A mostly helical surface crowded with lysines and arginines, with acidic residues scattered among them, poses an awkward chemical problem. A binder must accommodate long, flexible side chains that are greasy along their stems and charged at their tips, and any charge it brings may land near both a partner and a rival. Here that surface belongs to a small secreted protein from Pseudomonadota, or possibly one domain of it, and the binder is an antibody Fv. Every structure and change in binding described here is computed rather than measured.

The target: MKILKSAAIAFSLTVAMGSFSTAAVAESDPGRISHSPIDVIAEVDARIDEALTAINNGAEDADVAALIKKARDFTKELNANDKVARETAKVRTHLKDAEKAAKTADLTGSKEHLEKAKQSNQGLKSFL

The starting Fv, numbered sequentially along each chain: VH: QITLKESGPTLVKPTQTLTLTCTFSGFSLSTSGVYVSWIRQPPGKALEWLASIFSRDDKDYNPSLKSRLTVTKDTSKNQVVLTMTNMDPVDTATYYCAREVRTTFEYWGQGTLVTVSS VL: DIQMTQSPSSLSTSVGDRVTITCRASQDIDYFLAWYQQKPGKAPKLLIYDANKLQSGVASRFSGSGSGTDFTFTISSLQPEDVATYFCQQADTGYFTFGQGTKLEIK

Backbone model:
Amino acid sequence: MKILKSAAIAFSLTVAMGSFSTAAVAESDPGRISHSPIDVIAEVDARIDEALTAINNGAEDADVAALIKKARDFTKELNANDKVARETAKVRTHLKDAEKAAKTADLTGSKEHLEKAKQSNQGLKSFL
Amino acid sequence: QITLKESGPTLVKPTQTLTLTCTFSGFSLSTSGVYVSWIRQPPGKALEWLASIFSRDDKDYNPSLKSRLTVTKDTSKNQVVLTMTNMDPVDTATYYCAREVRTTFEYWGQGTLVTVSS
Amino acid sequence: DIQMTQSPSSLSTSVGDRVTITCRASQDIDYFLAWYQQKPGKAPKLLIYDANKLQSGVASRFSGSGSGTDFTFTISSLQPEDVATYFCQQADTGYFTFGQGTKLEIK
């Protein structure tokens, strides 16, 4: 299935290329990638959609949990202002709840939390 | 230089409503993108976050206390006001106002001890 | 909510000694953890944010490490002025919670 989110893919490929070129030295590498807040929000949205799609396609609980963690980890790249920081914490909370639900074989609950995380993440743009 | 200072009654009877005012300087809630928060500490116990108010009036409350708490601001006076209803002796604590920076509390008032007793 | 548990609850040691205090979160909080120092009758002072980043103006003998659920605060060489209570704080959720504190004294 082709991914139709070209901006999210380009952003991911840019991060992956930067991360790939600096992966072994990420913590102190001068080549460290900086992301715009809008690009981070879009990428988190795309990763949440990937997890939702995986649930709808009957993916394994562990694979769903891994996709959710990938979305949650990327929220750490969001640096804007103190309101955004507080609201991003809410996105992370929903993603953690979704991840926990997936790990305990509650994919209905996981999907519900993913939908709340998506809504909260999309709302972050209004605080920029 | 950023400063915050708490003011209000130091003795409150059970069931009464506590009103505390935080007066601050060195920043403004009208133009800064910042939070002012209320945090309390019972004698010898852990700090407990109570409430926060954002410069654009968004508010957050500790869920276990939300029904008892109201936070408001007066931007022209550089003040934030905490109201806590139905006070009980277990609410005896030092009450702080603080300014949040990146989800941590960098600037604190000196605190005010509020005793709740008959 | 996220509970923060500190160990030890109190510690008595000598000037120049290395001090280690631990904080455990009831769930994964990534690196969103802060450490504070509080002296009697005073408000807390922020020392460490994001688990391992030193706040401006704080002495370099203070450090932090860890991620996930287990965190460590270290004073490399205890000084007399370091007598205080030390707290951790999770900053990962919208509801901030604090550890119960570790009281540090000098023998």

At the outset, target R86 forms salt bridges with heavy-chain D60 and E100, hydrogen-bonds to heavy-chain S52, and lies against heavy-chain Y35 and light-chain F96. The light chain also meets target R72, K76, R92 and K96. Each trial modifies the parent sequence, meaning the best design so far.

Trial 1 makes heavy-chain D60G and light-chain I29E. Judged against the parent sequence, the variant's predicted hold on the target is far looser. Glycine lacks the carboxylate that pairs with target R86 and K90, whereas the replaced isoleucine only grazes target K96. Lost salt bridges are a plausible cause, but the variant cannot be placed reliably on the target.

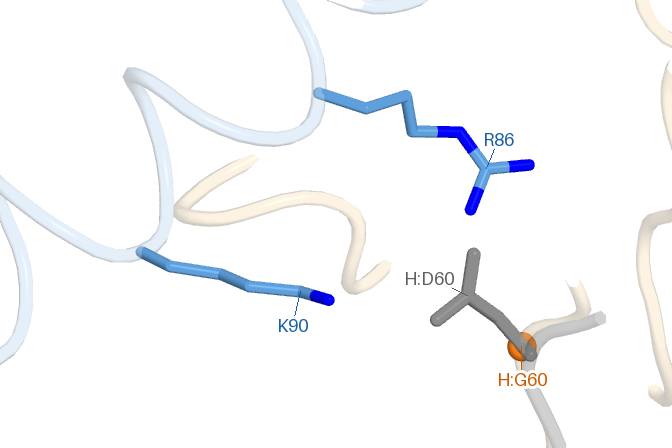
Heavy-chain D60G on the earlier pose beside target R86 and K90, with old side chains gray, new ones orange and target residues blue. In every panel, a dashed line is a polar contact in that particular model; the text follows the consensus of the predictions, so the two can differ.

Trial 2 pairs heavy-chain S52T with light-chain F32G. Where these changes are made, predicted affinity drops steeply. Threonine adds a methyl group beside the hydroxyl that bonds to target R86, and glycine removes the ring lying against target R92. Either could hurt, and no dependable structure emerges to distinguish them.

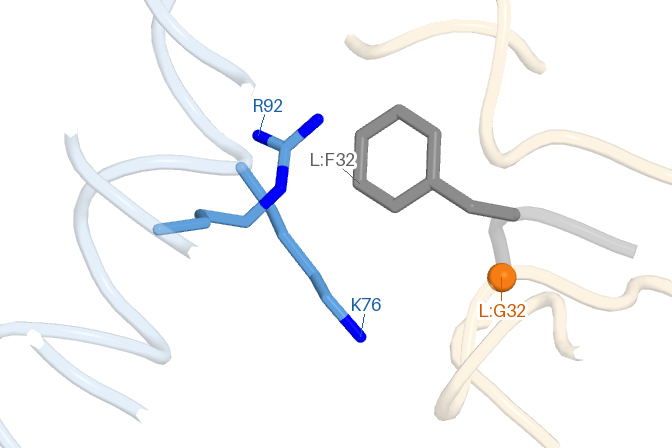
Light-chain F32G with target K76 and R92.

Trial 3 introduces heavy-chain Y35R and E100R. Computed affinity afterward is greatly reduced. The tyrosine rests against target D82, K83 and R86, and the glutamate pairs with that same R86. The new arrangement is uncertain, but arginines here would probably repel the target's nearby positive charges.

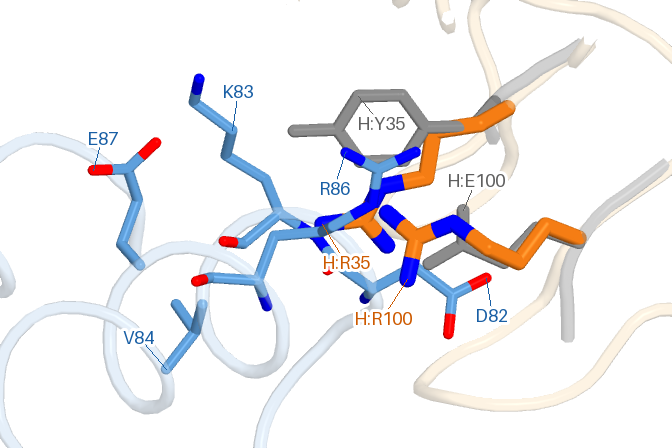
Heavy-chain Y35R and E100R on the earlier pose, near target D82, K83 and R86.

Trial 4 makes heavy-chain F54D and T103D. If these go ahead, the parent sequence is expected to be much the better binder. The original residues lie against target K83 and A85, respectively. With no trustworthy model of the variant, we can only infer that added negative charge is a poor substitute for that packing.

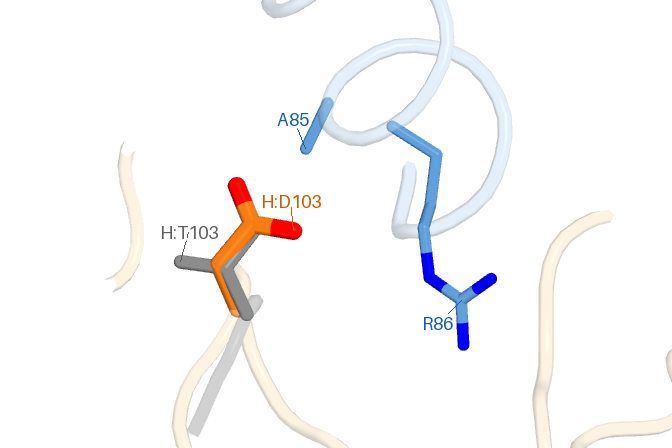
Heavy-chain T103D with target A85 and R86.

Trial 5 combines heavy-chain D60I and light-chain D92T. Relative to the parent sequence, the modelled grip is looser. Salt bridges from these positions to target R86, K90, R92 and K96 disappear. The Fv sits differently, with the isoleucine against target N79, A80 and N81 and the threonine just brushing target R92, apparently too little compensation.

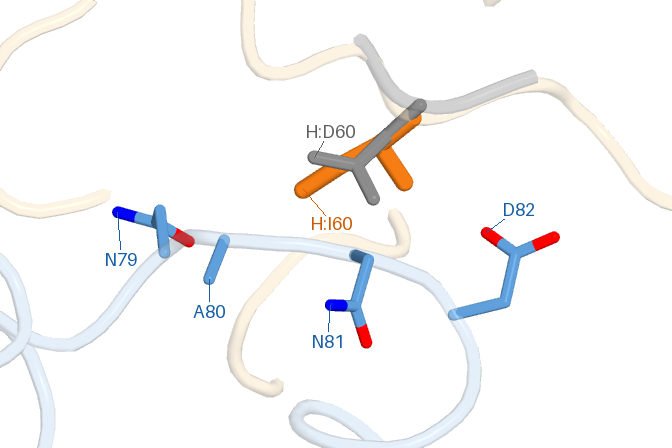
Heavy-chain D60I near target N79, A80 and N81, with the old binder laid onto the new pose.

Trial 6 brings heavy-chain D60E and E100G. With these in place, predicted affinity falls sharply. Both original acids pair with target R86; one now grows by a methylene and the other vanishes. No reliable pose results, and the glycine prevents us from judging the conservative change alone.

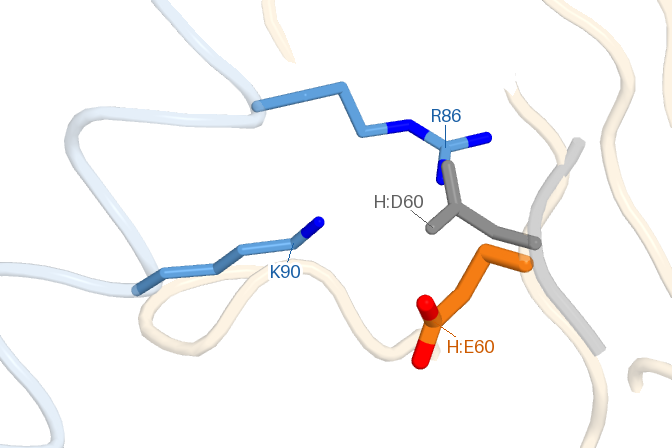
Heavy-chain D60E on the earlier pose, with target R86 and K90.

Trial 7, still on the starting Fv, makes heavy-chain E106R and light-chain Y31Q. Computed affinity after these changes is improved, and both enter the parent sequence. Heavy-chain position 106 has no persistent target contact before or after, and the glutamine lies against target K76 as the tyrosine does. The contacts do not explain this gain.

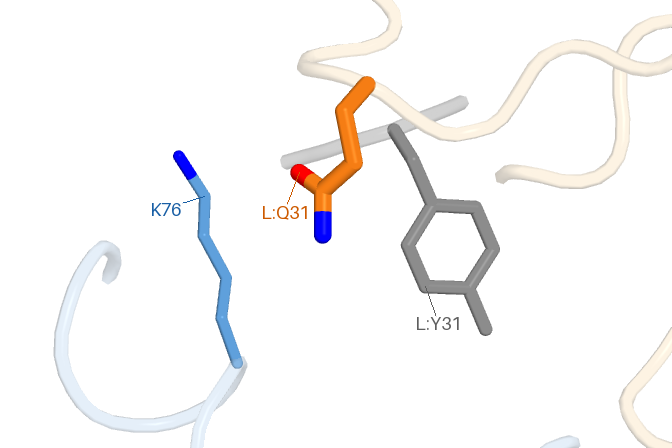
Light-chain Y31Q with target K76.

Trial 8 makes light-chain Q31Y and F32D. If both are adopted, the parent sequence is predicted to be the better binder. The aspartate trades ring packing against target R92 for salt bridges to target K76 and R92. However, the Fv shifts, the tyrosine scarcely reaches target K76, and light-chain D92 loses its salt bridge and backbone hydrogen bond to target R92. New ion pairs can come at the expense of existing ones.

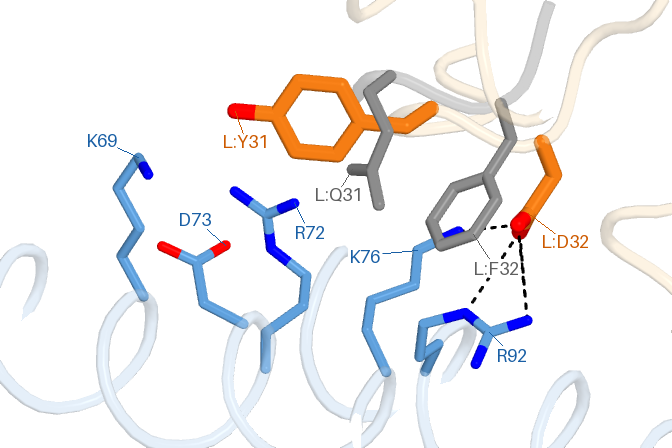
Light-chain F32D and Q31Y near target R72, D73, K76 and R92.

Trial 9 joins heavy-chain F54A to light-chain Y49H. Compared with the parent sequence, the variant has a looser predicted hold. Alanine gives up the phenylalanine's contact with target K83, while light-chain position 49, in the framework, makes no steady contact either way. The missing ring is the likelier cause, though it is not tested alone.

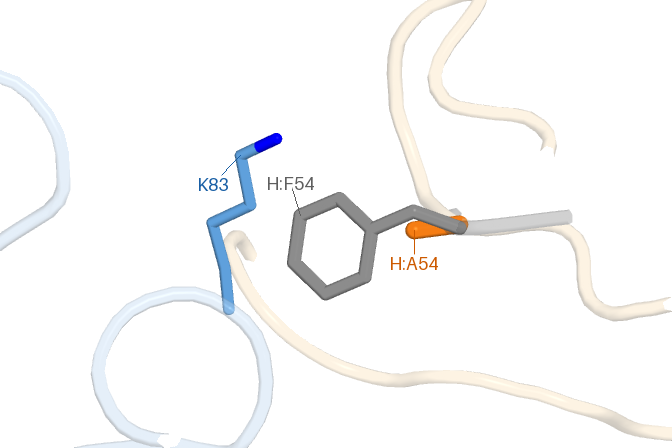
Heavy-chain F54A with target K83.

Trial 10 makes heavy-chain Y35R and light-chain Q31Y. Where this pair is introduced, computed affinity plunges, and the complex cannot be modelled with confidence. Tyrosine at light-chain 31 already fits against target K76 in the starting Fv, so suspicion falls on placing arginine beside target K83 and R86.

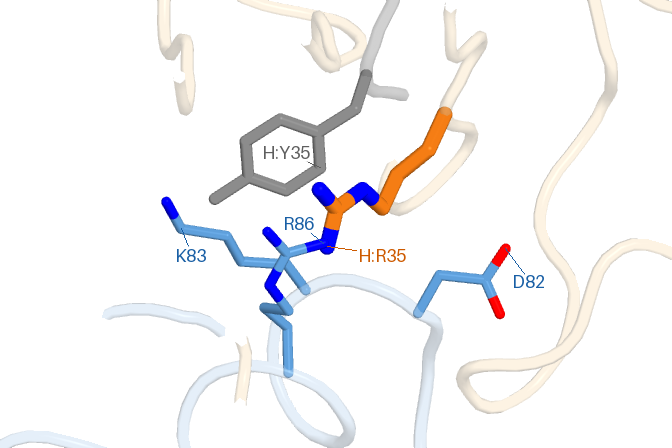
Heavy-chain Y35R with target D82, K83 and R86.

Trial 11 makes heavy-chain Y35S and light-chain I29V. Predicted affinity afterward is improved, and both changes are carried forward. Serine gives up the tyrosine's contacts with target D82, K83 and R86, while valine, like isoleucine, only grazes target K96.

The gains appear elsewhere. Heavy-chain G33 forms a backbone-to-backbone hydrogen bond with target K83, heavy-chain F54 reaches target R86, and heavy-chain R56 bonds to the backbone of target S126, although light-chain D92 loses its backbone bond to target R92. The smaller serine may let neighboring loops settle closer.

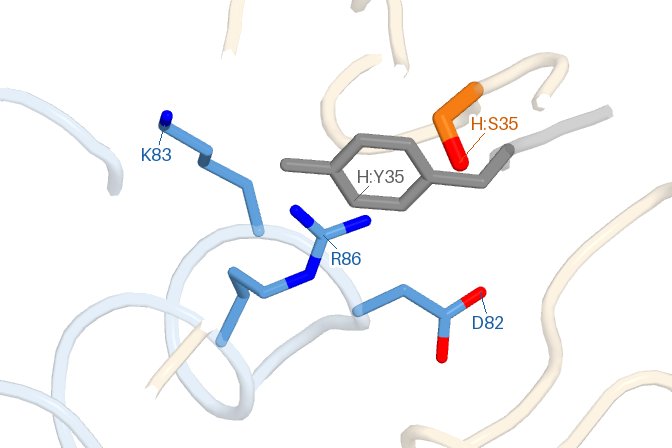
Heavy-chain Y35S with target D82, K83 and R86.

Trial 12 combines heavy-chain D60P and light-chain F96S. Should these go ahead, the parent sequence is expected to be by far the better binder. Proline touches target R86 but cannot replace the salt bridges to R86 and K90, and serine loses the ring's contact with that arginine. Light-chain D30 also loses its bridge to target K76. New heavy-chain contacts with target D82 seem unable to repay these losses.

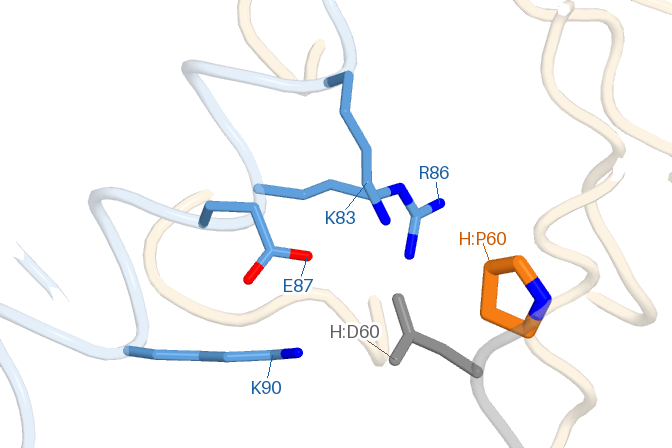
Heavy-chain D60P with target K83, R86, E87 and K90.

Trial 13 makes heavy-chain F105L and light-chain Q31Y. Judged against the parent sequence, the modelled hold is firmer, so both are kept. Neither residue at heavy-chain 105 steadily touches the target, and both at light-chain 31 lie against target K76.

Meanwhile, heavy-chain S35 gains a hydrogen bond to target D82, heavy-chain F54 settles against that aspartate, and heavy-chain R56 moves its bond from the backbone of target S126 to F127. Target K83 loses its hydrogen bond with heavy-chain G33 and its salt bridge with heavy-chain D58. Leucine may act indirectly, but neither change can be credited alone.

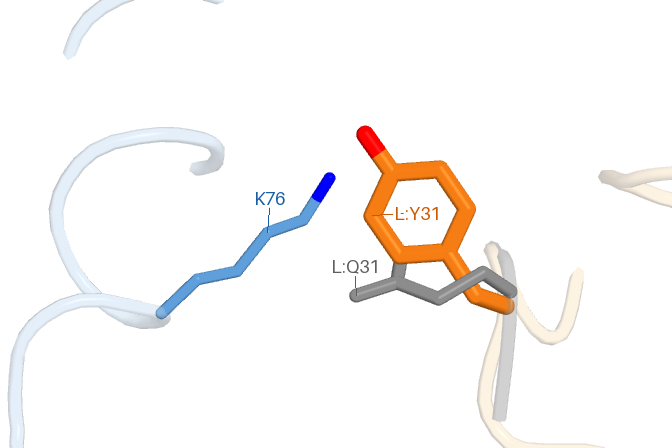
Light-chain Q31Y beside target K76, with the old binder laid onto the new pose.

Trial 14 pairs heavy-chain S37L with light-chain F32Y. With these changes, predicted affinity slips a long way. Leucine loses the serine's glancing contact with target R86, while tyrosine keeps a ring against target R92. Heavy-chain D58 parts from target F127, and light-chain D28 loses its bridge to target R72. Added bulk may disturb the fit, though the local contacts hardly explain so large a loss.

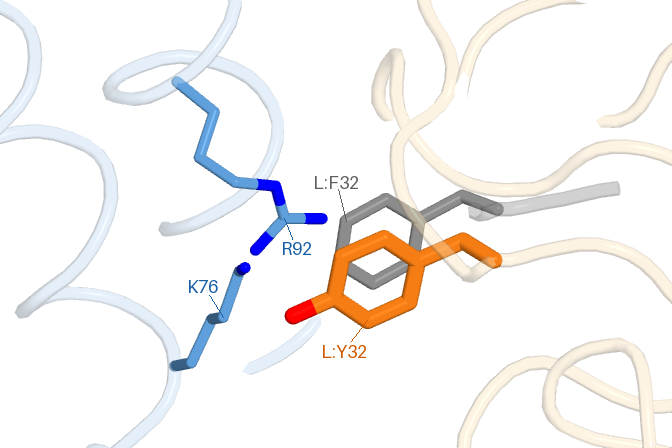
Light-chain F32Y with target K76 and R92.

Trial 15 makes heavy-chain F54D and light-chain N52K. Computed affinity after this pair is greatly reduced. The aspartate forms a salt bridge with target K83, whereas the ring spans target D82, K83 and R86. Hydrogen bonds from heavy-chain S35 to target D82 and from heavy-chain R56 to target F127 and L128 also go. Light-chain position 52 has no steady contact either way, suggesting that broad packing is worth more here than the new ion pair.

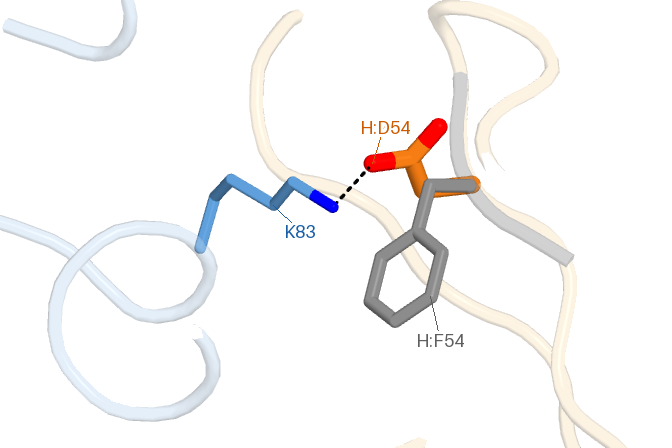
Heavy-chain F54D beside target K83, with the old binder laid onto the new pose.

The best design overall comes from trial 13 and carries heavy-chain Y35S, F105L and E106R with light-chain I29V; light-chain 31 is back to tyrosine. Its interface is modelled with confidence, and it is predicted to bind far better than the starting Fv.

Its sequence: VH: QITLKESGPTLVKPTQTLTLTCTFSGFSLSTSGVSVSWIRQPPGKALEWLASIFSRDDKDYNPSLKSRLTVTKDTSKNQVVLTMTNMDPVDTATYYCAREVRTTLRYWGQGTLVTVSS VL: DIQMTQSPSSLSTSVGDRVTITCRASQDVDYFLAWYQQKPGKAPKLLIYDANKLQSGVASRFSGSGSGTDFTFTISSLQPEDVATYFCQQADTGYFTFGQGTKLEIK

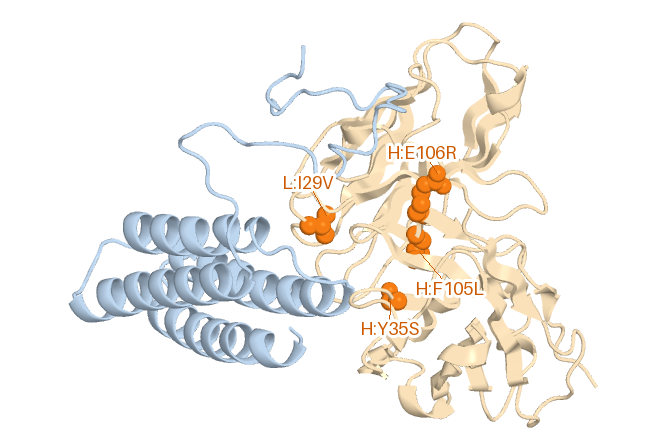
The final complex, with the target pale blue, the binder pale orange and side chains that differ from the start as orange spheres.

The predictions favor meeting this target's basic residues with both carboxylates and aromatic rings, although paired changes make each assignment an inference. Target R86 is best served by acids at heavy-chain 60 and 100, serine at heavy-chain 52, and phenylalanines at heavy-chain 54 and light-chain 96. Light-chain D28, D30 and D92 pair with target R72, K76, R92 and K96, while light-chain F32 supports target R92. A small polar residue suits heavy-chain 35 beside target D82, and heavy-chain R56 reaches the target's C-terminal backbone.

The predictions disfavor arginine at heavy-chain 35, removing the established acids, and enlarging heavy-chain 37 and light-chain 32 together. They also argue against replacing the interface phenylalanines with small or acidic residues, even where a new salt bridge is on offer.